# Fitting a nanobody to a strand edge and a helix face of HPr

An exposed β-strand and the side of a helix make different chemical demands on a binder. The strand offers backbone groups that pair only with a partner in the proper geometry, while the helix offers nonpolar surface interspersed with polar and charged side chains. The site here combines the two, and a nanobody has to accommodate both at once. The target is the phosphocarrier protein HPr from an unclassified Collinsella.

Target sequence: MQTFVYEITDPAGLHARPATSIAAEASRWPCEIIVALDRTRDRVSACDLMGLMGLDARQGDRLQVSADGSRASEALASLLPVFDF

Starting nanobody: QVQLQESGGGLVQAGGSLRLSCAASGTTVSSNSAGWYRQAPGKERELVAGIFDGDDIHYADSVKGRFTISRDNAKNTVYLQMNSLKPEDTAVYYCAVLEPLDPETGIFKAYWGQGTQVTVSS

The two are predicted to dock like this:
Amino acid sequence: MQTFVYEITDPAGLHARPATSIAAEASRWPCEIIVALDRTRDRVSACDLMGLMGLDARQGDRLQVSADGSRASEALASLLPVFDF
Amino acid sequence: QVQLQESGGGLVQAGGSLRLSCAASGTTVSSNSAGWYRQAPGKERELVAGIFDGDDIHYADSVKGRFTISRDNAKNTVYLQMNSLKPEDTAVYYCAVLEPLDPETGIFKAYWGQGTQVTVSS
């Protein structure tokens, strides 16, 4: 399992646009991809748009993005530029 | 402080070749993961090629057989050799280095360069 850490800079937090982009890119991969919010310890599938929105992640929050299984490293590397919010 | 400096971009005709370089300071490119990404106008940044754990190399389908990622540990530099270039390869190319924060948990932080423009004309 590999994990990258991302700090949100967008004043709107993890809103619909970045959530949609995360879910779309994550769904291209066969491995399990999890987004966790440090503040609440809540964890959701990166493929779950409603779950991502439901995290209520805000500017300044830290997200941990983890992948495990087939092609996990490539999946995380492909997700890195999607975390631009 | 980690700094990545891309170079080698420019204007080239279709079918031509370019070699991009990403010189790193403040971190090493040895056995760590590193990659090349690109962003075309109006599109999202995408992974083009990556070197992952234990020199495991991956390419985007659109560049397989044409692009080669490599590194030179003595120069602390990552390269992207781009052959048989097509107009659709036109983009700003960025390098990234994935620095481990905790190797036992697999947690890492990505560092990005400022990008280098590649333009492929017909």

Every structure and every effect on binding described here comes from computation, and none has been measured. Residues are numbered sequentially along each chain, without an antibody numbering scheme.

In the starting model, the nanobody's CDR3 runs along the target's first strand, where binder G106 and F108 form backbone hydrogen bonds with target T3. CDR2 and several framework residues cover the helix that runs through target S73 to P81. Each trial applies a mutation to the best design so far, called the reference, and is judged against it.

## CDR3 along the first strand

Trial 1, F108Y, is predicted to be neutral, and the starting design remains the reference. Besides pairing its backbone with target T3, binder F108 rests against target T3, F4, L76 and L80, bridging strand and helix. Tyrosine keeps the backbone bond and adds one to target V5, but no longer holds the packing contacts. The gain and the loss may roughly cancel.

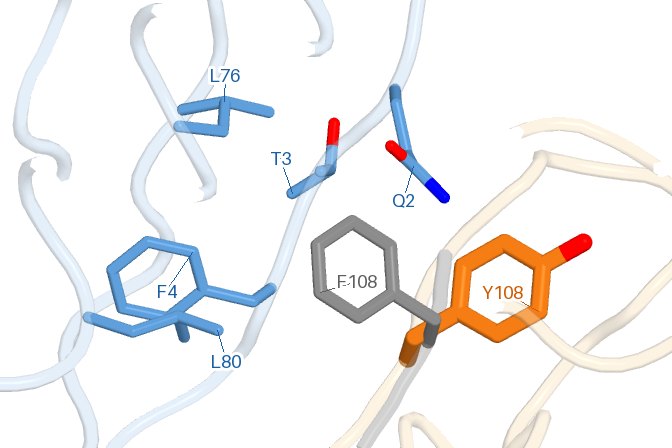
Binder F108Y is shown with the old side chain in gray, the new one in orange, and target Q2, T3, F4, L76 and L80 in blue. These views use one predicted model apiece and draw its polar contacts as dashes; a bond that most other predictions lack is treated as absent in the text.

In trial 2, T105W ranks about level with the reference and is not kept. The CDR3 threonine only grazes target M1, and the much larger tryptophan finds no lasting partner. Elsewhere, binder L101 gains contact with target V5 while binder F52 loses contact with target S73. The indole ring itself seems to add nothing to the interface.

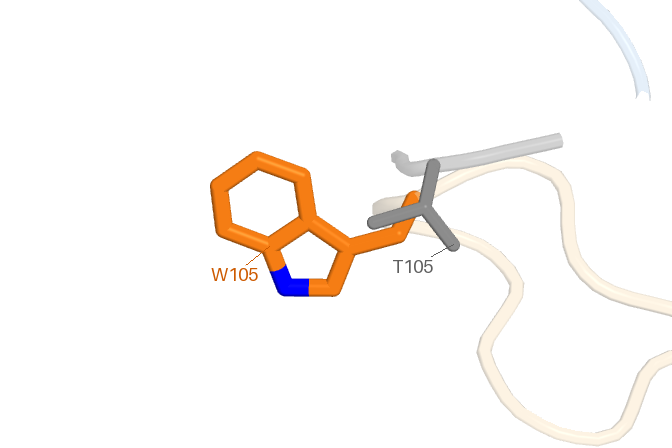
Binder T105W is shown with no target residue near enough to draw.

Trial 3 makes I107D, which underperforms in silico. The binder's isoleucine lies against target T3, whereas the aspartate variant cannot be placed reliably on the target. A plausible cost is the exchange of a nonpolar contact for a short carboxylate, which is hard to strip of water.

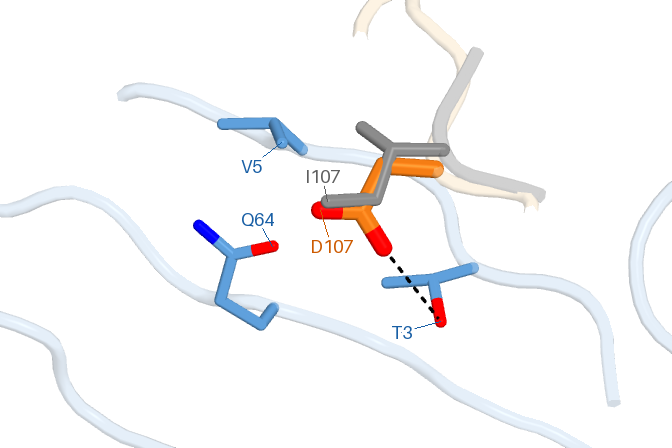
Binder I107D appears beside target T3, V5 and Q64.

Trial 4, I107R, is predicted to strengthen binding greatly, and it becomes the reference. Where isoleucine touches target T3, arginine lies against target V5, probably using the hydrocarbon stretch of its long side chain. Its positive charge sits close to target R62, which would ordinarily be unfavorable, so the local chemistry does not fully explain the gain.

Contacts also shift farther away. Binder L47 now meets target S78 and binder H58 meets target W29, while binder W112 leaves target L80 and P81. Part of the benefit may therefore come from a change in how the whole nanobody sits.

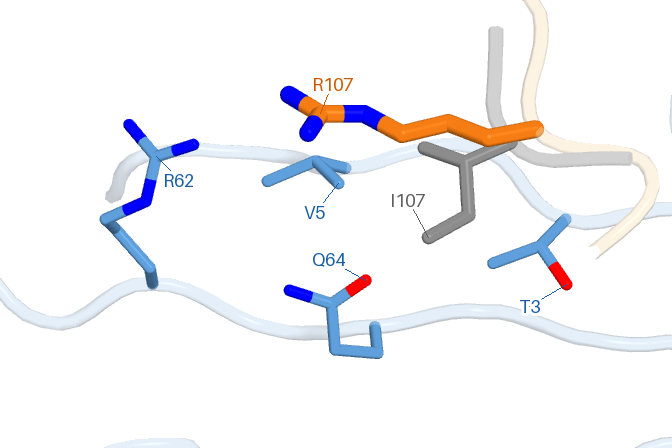
Binder I107R is drawn with target T3, V5, R62 and Q64.

## CDR2 on the helix and the glycine in CDR3

With R107 carried forward, trial 5 introduces F52K, and the predicted effect is strongly negative. In the reference, this CDR2 phenylalanine covers target S73, E74 and A77 on the helix. Lysine might look like a partner for target E74, but the variant has no dependable modelled position. A flexible, charged chain is probably a poor substitute for a flat ring on this surface.

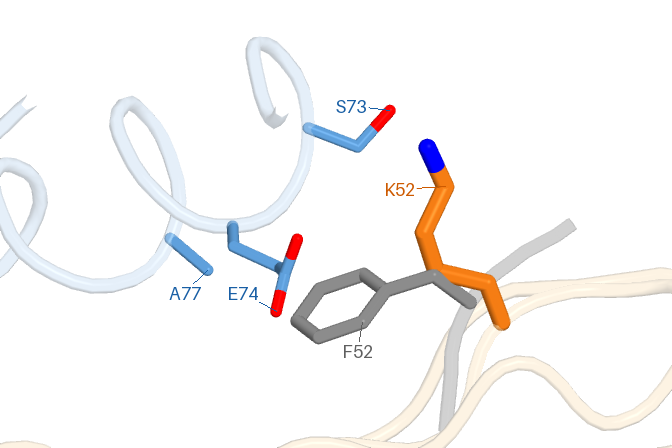
Binder F52K is laid onto the earlier design's pose, next to target S73, E74 and A77.

G106S, in trial 6, ranks far lower than the reference. Binder G106 hydrogen-bonds to target T3, backbone to backbone, and with serine the arrangement of the complex becomes uncertain. Serine has the same backbone groups, so the likely difficulty is geometric: glycine fits into tight spaces and adopts backbone angles that other residues resist.

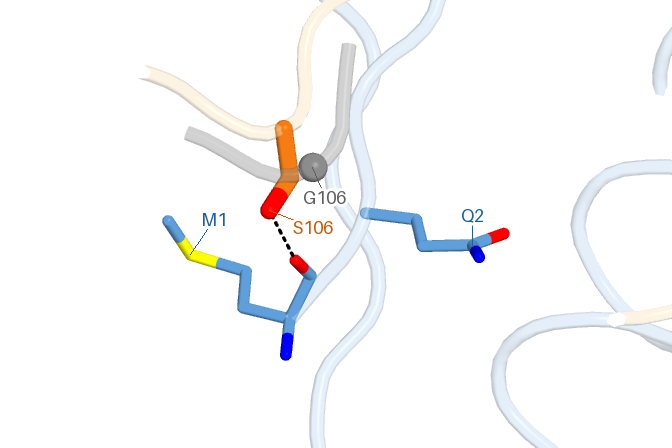
Binder G106S is shown near target M1 and Q2.

Trial 7 tests F52R, which is predicted to be highly deleterious. The ring's contacts with target S73, E74 and A77 give way to a complex too uncertain to interpret. Arginine offers a planar group as well as a positive charge, yet neither appears to make up for the lost nonpolar face.

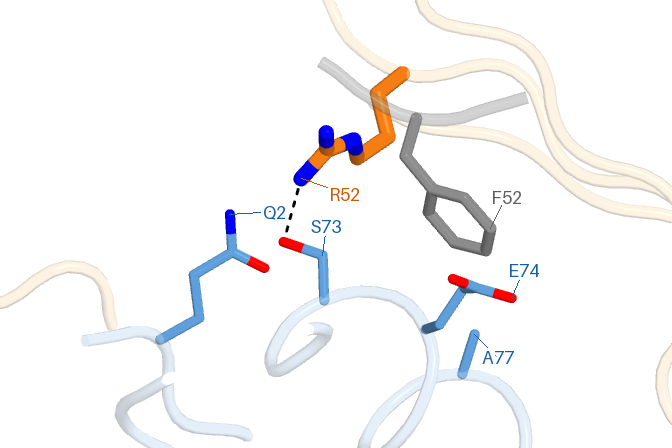
Binder F52R appears with target Q2, S73, E74 and A77.

## Where strand meets helix

In trial 8, F108Q underperforms by a wide margin in silico. The binder's phenylalanine contacts target T3 and the nonpolar cluster of F4, L76 and L80, while the glutamine variant finds no well-defined placement. An amide in this spot would probably lose hydrogen bonds to water without finding replacements among those side chains.

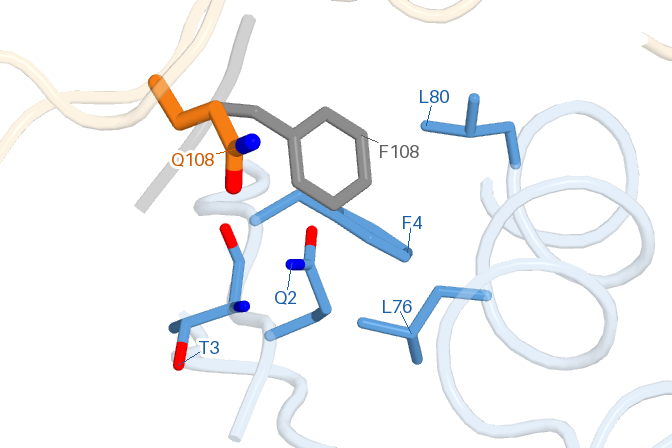
Binder F108Q is overlaid on the earlier design's pose, with target Q2, T3, F4, L76 and L80.

Trial 9, F108E, is predicted to weaken binding severely. Again no trustworthy arrangement replaces the ring's bridge between strand and helix. Glutamate is shaped like glutamine but carries a full charge, which is costly to bury. Set beside the neutral tyrosine result, obtained in the starting design, these trials suggest that the position needs a large, mostly nonpolar side chain.

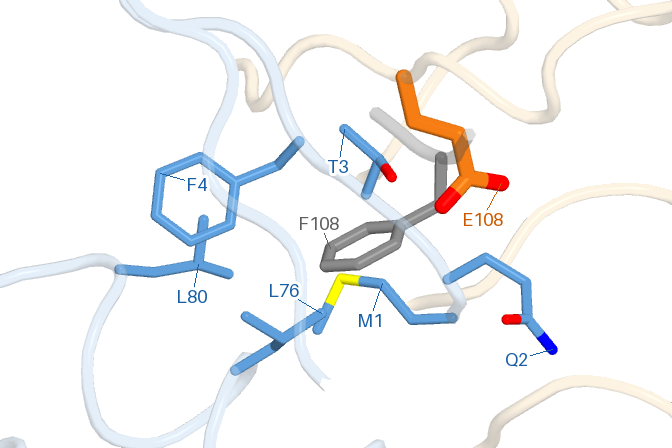
Binder F108E is drawn among target M1, Q2, T3, F4, L76 and L80.

## The helix face and CDR3 positions 105 to 107

Trial 10 makes F52S, and the design ranks much lower. The model cannot settle where this variant sits. Serine is probably too small to cover target S73, E74 and A77 as phenylalanine does. It is also uncharged, so added positive charge cannot be the only way to upset this position.

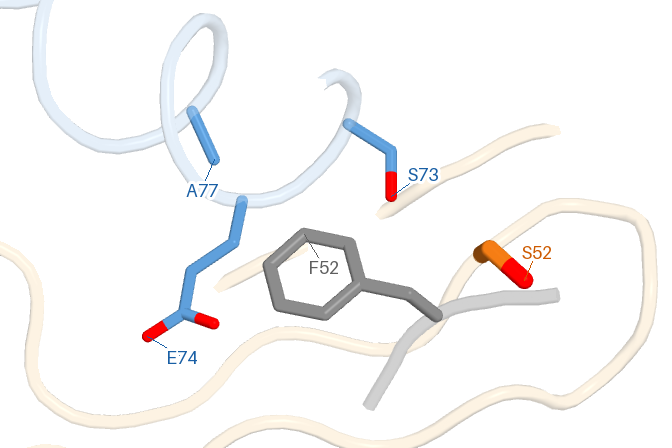
Binder F52S is shown with target S73, E74 and A77.

For G106T, in trial 11, the predicted effect is large and negative. Glycine's backbone bond to target T3 cannot be traced in the variant, whose docking is unresolved. Threonine branches at its first side-chain carbon, adding bulk and limiting backbone freedom, which fits the geometric reading of the serine result.

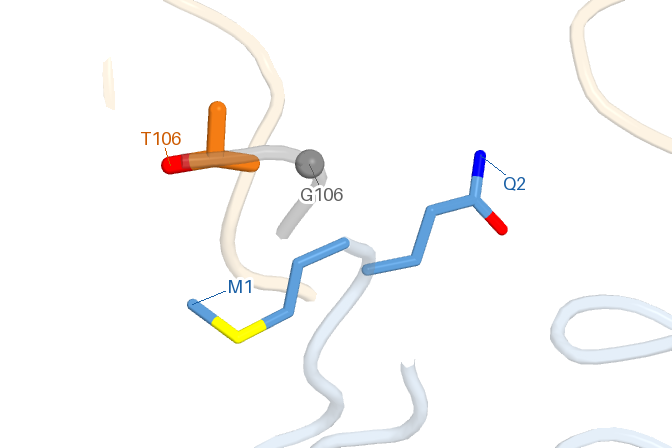
Binder G106T appears alongside target M1 and Q2.

Trial 12, T105I, is predicted to be strongly deleterious. In the current reference, binder T105 makes a hydrogen bond to target T3 through its backbone, and the isoleucine variant yields no reliable complex. The contacts do not explain this well, since isoleucine could make the same bond. The neutral T105W result comes from before R107 was introduced, so the difference could reflect either the side chain or the changed loop around it.

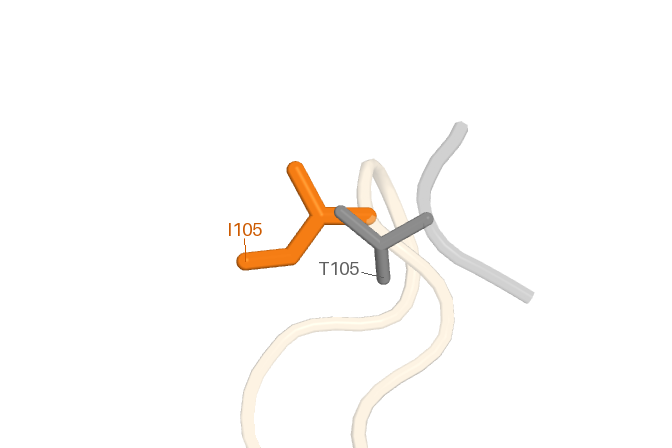
Binder T105I is shown without target residues, as none lies close enough.

In trial 13, R107S falls far below the reference in silico. Arginine's contact with target V5 has no clear counterpart, because the serine variant's position is uncertain. Removing the positive charge near target R62 evidently brings no net benefit. Aspartate and serine are both short and polar, and their results suggest that reach and hydrocarbon surface matter here.

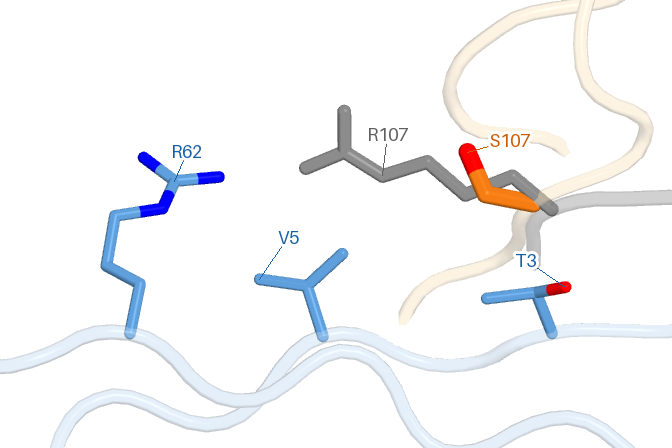
Binder R107S is drawn beside target T3, V5 and R62.

## The surface around target E74 and the strand edge

Trial 14 introduces F52L, which is predicted to weaken binding sharply. Leucine still touches target S73, E74 and A77, just as phenylalanine does. Binder D53 gains a hydrogen bond to target Q2 and binder R107 gains contact with target T3, while binder H58 loses contact with target W29. These changes do not obviously account for so large a drop. A branched aliphatic group may simply fit the surface less closely than a flat ring, even when it touches the same residues.

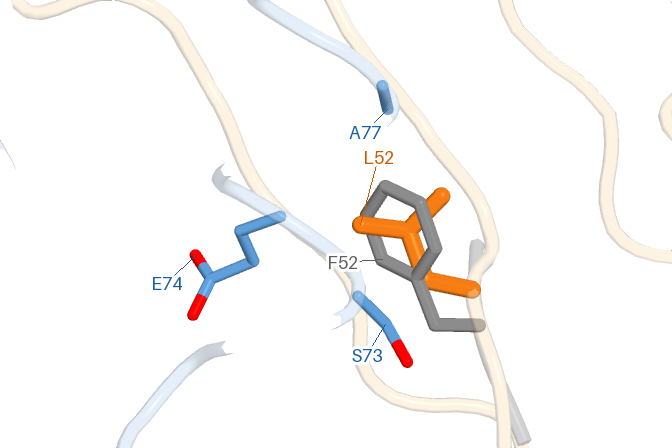
Binder F52L appears next to target S73, E74 and A77.

F52Y, in trial 15, ranks far lower than the reference. Tyrosine retains the ring that covers target S73, E74 and A77 and adds only a hydroxyl, yet the variant has no convincing placement. There may be no room or hydrogen-bond partner for that hydroxyl. The same substitution is neutral at binder position 108 in the starting design, a reminder that how conservative a mutation is depends on its surroundings.

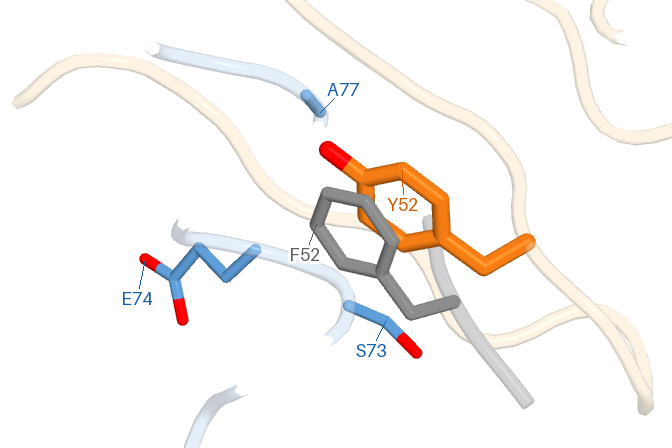
Binder F52Y is shown together with target S73, E74 and A77.

Trial 16 makes G106V, which underperforms heavily in silico. The reference pairs this residue's backbone with target T3, while the valine variant leaves the binding mode undetermined. Valine resembles threonine in shape but has no hydroxyl. Polar and nonpolar replacements thus fare alike, pointing to space or backbone conformation as the constraint.

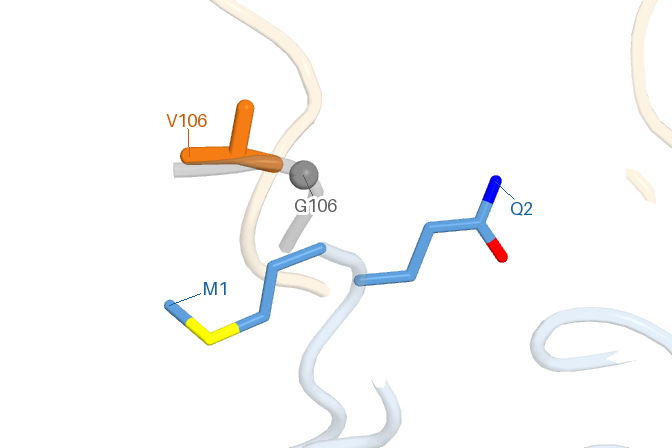
Binder G106V is drawn near target M1 and Q2.

In trial 17, H58Y outperforms the reference in silico and takes its place. The CDR2 histidine lies against target W29 and E74 and hydrogen-bonds to target R71 and E74. Tyrosine keeps the packing but loses those hydrogen bonds, and binder D56 now sits near target E74, another negative charge. The contacts alone would not suggest an improvement. One possibility is that the larger ring fits against the target's tryptophan well enough to outweigh both costs.

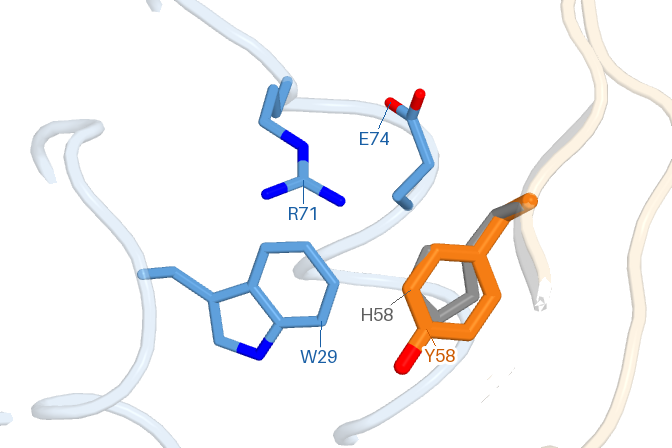
Binder H58Y appears with target W29, R71 and E74.

## The whole interface

The best design overall carries I107R and H58Y. It ranks far higher than the starting nanobody, and its interface is predicted with confidence.

Final nanobody: QVQLQESGGGLVQAGGSLRLSCAASGTTVSSNSAGWYRQAPGKERELVAGIFDGDDIYYADSVKGRFTISRDNAKNTVYLQMNSLKPEDTAVYYCAVLEPLDPETGRFKAYWGQGTQVTVSS

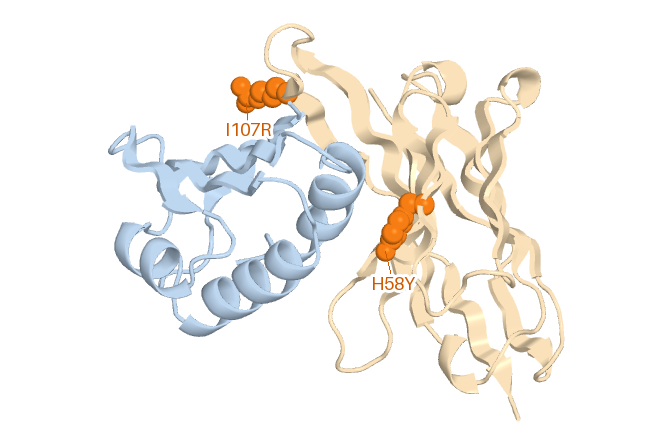
The final complex is shown with the target in pale blue, the binder in pale orange, and the side chains changed by I107R and H58Y as orange spheres.

Along the target's first strand, the predictions favor a CDR3 that pairs with T3 through the backbones of binder positions 106 and 108. Glycine is strongly preferred at 106 over serine, threonine and valine. At 107 they favor arginine, whose long side chain reaches target V5 despite the nearby target R62, and disfavor short polar residues. At 108 they favor an aromatic ring over glutamine or glutamate, with phenylalanine lying against target F4, L76 and L80. Once R107 is present, threonine at 105 is much preferred to isoleucine.

On the helix, the predictions favor phenylalanine at binder position 52, where the charged, small, aliphatic and hydroxylated replacements tried all rank far lower. At 58 they prefer tyrosine to histidine against target W29 and E74. Other binder residues complete the modelled interface, though no trial tests them: Y37, R45 and L47 cover target A77, S78 and P81 between them, L98 and A110 meet target L80, and E44 hydrogen-bonds to target S21.

Overall, the predictions favor backbone pairing at the strand edge and closely fitted aromatic rings beside it. They argue against adding a side chain at the glycine, and against trading those rings for polar or charged groups, even where an opposite charge on the target lies close by.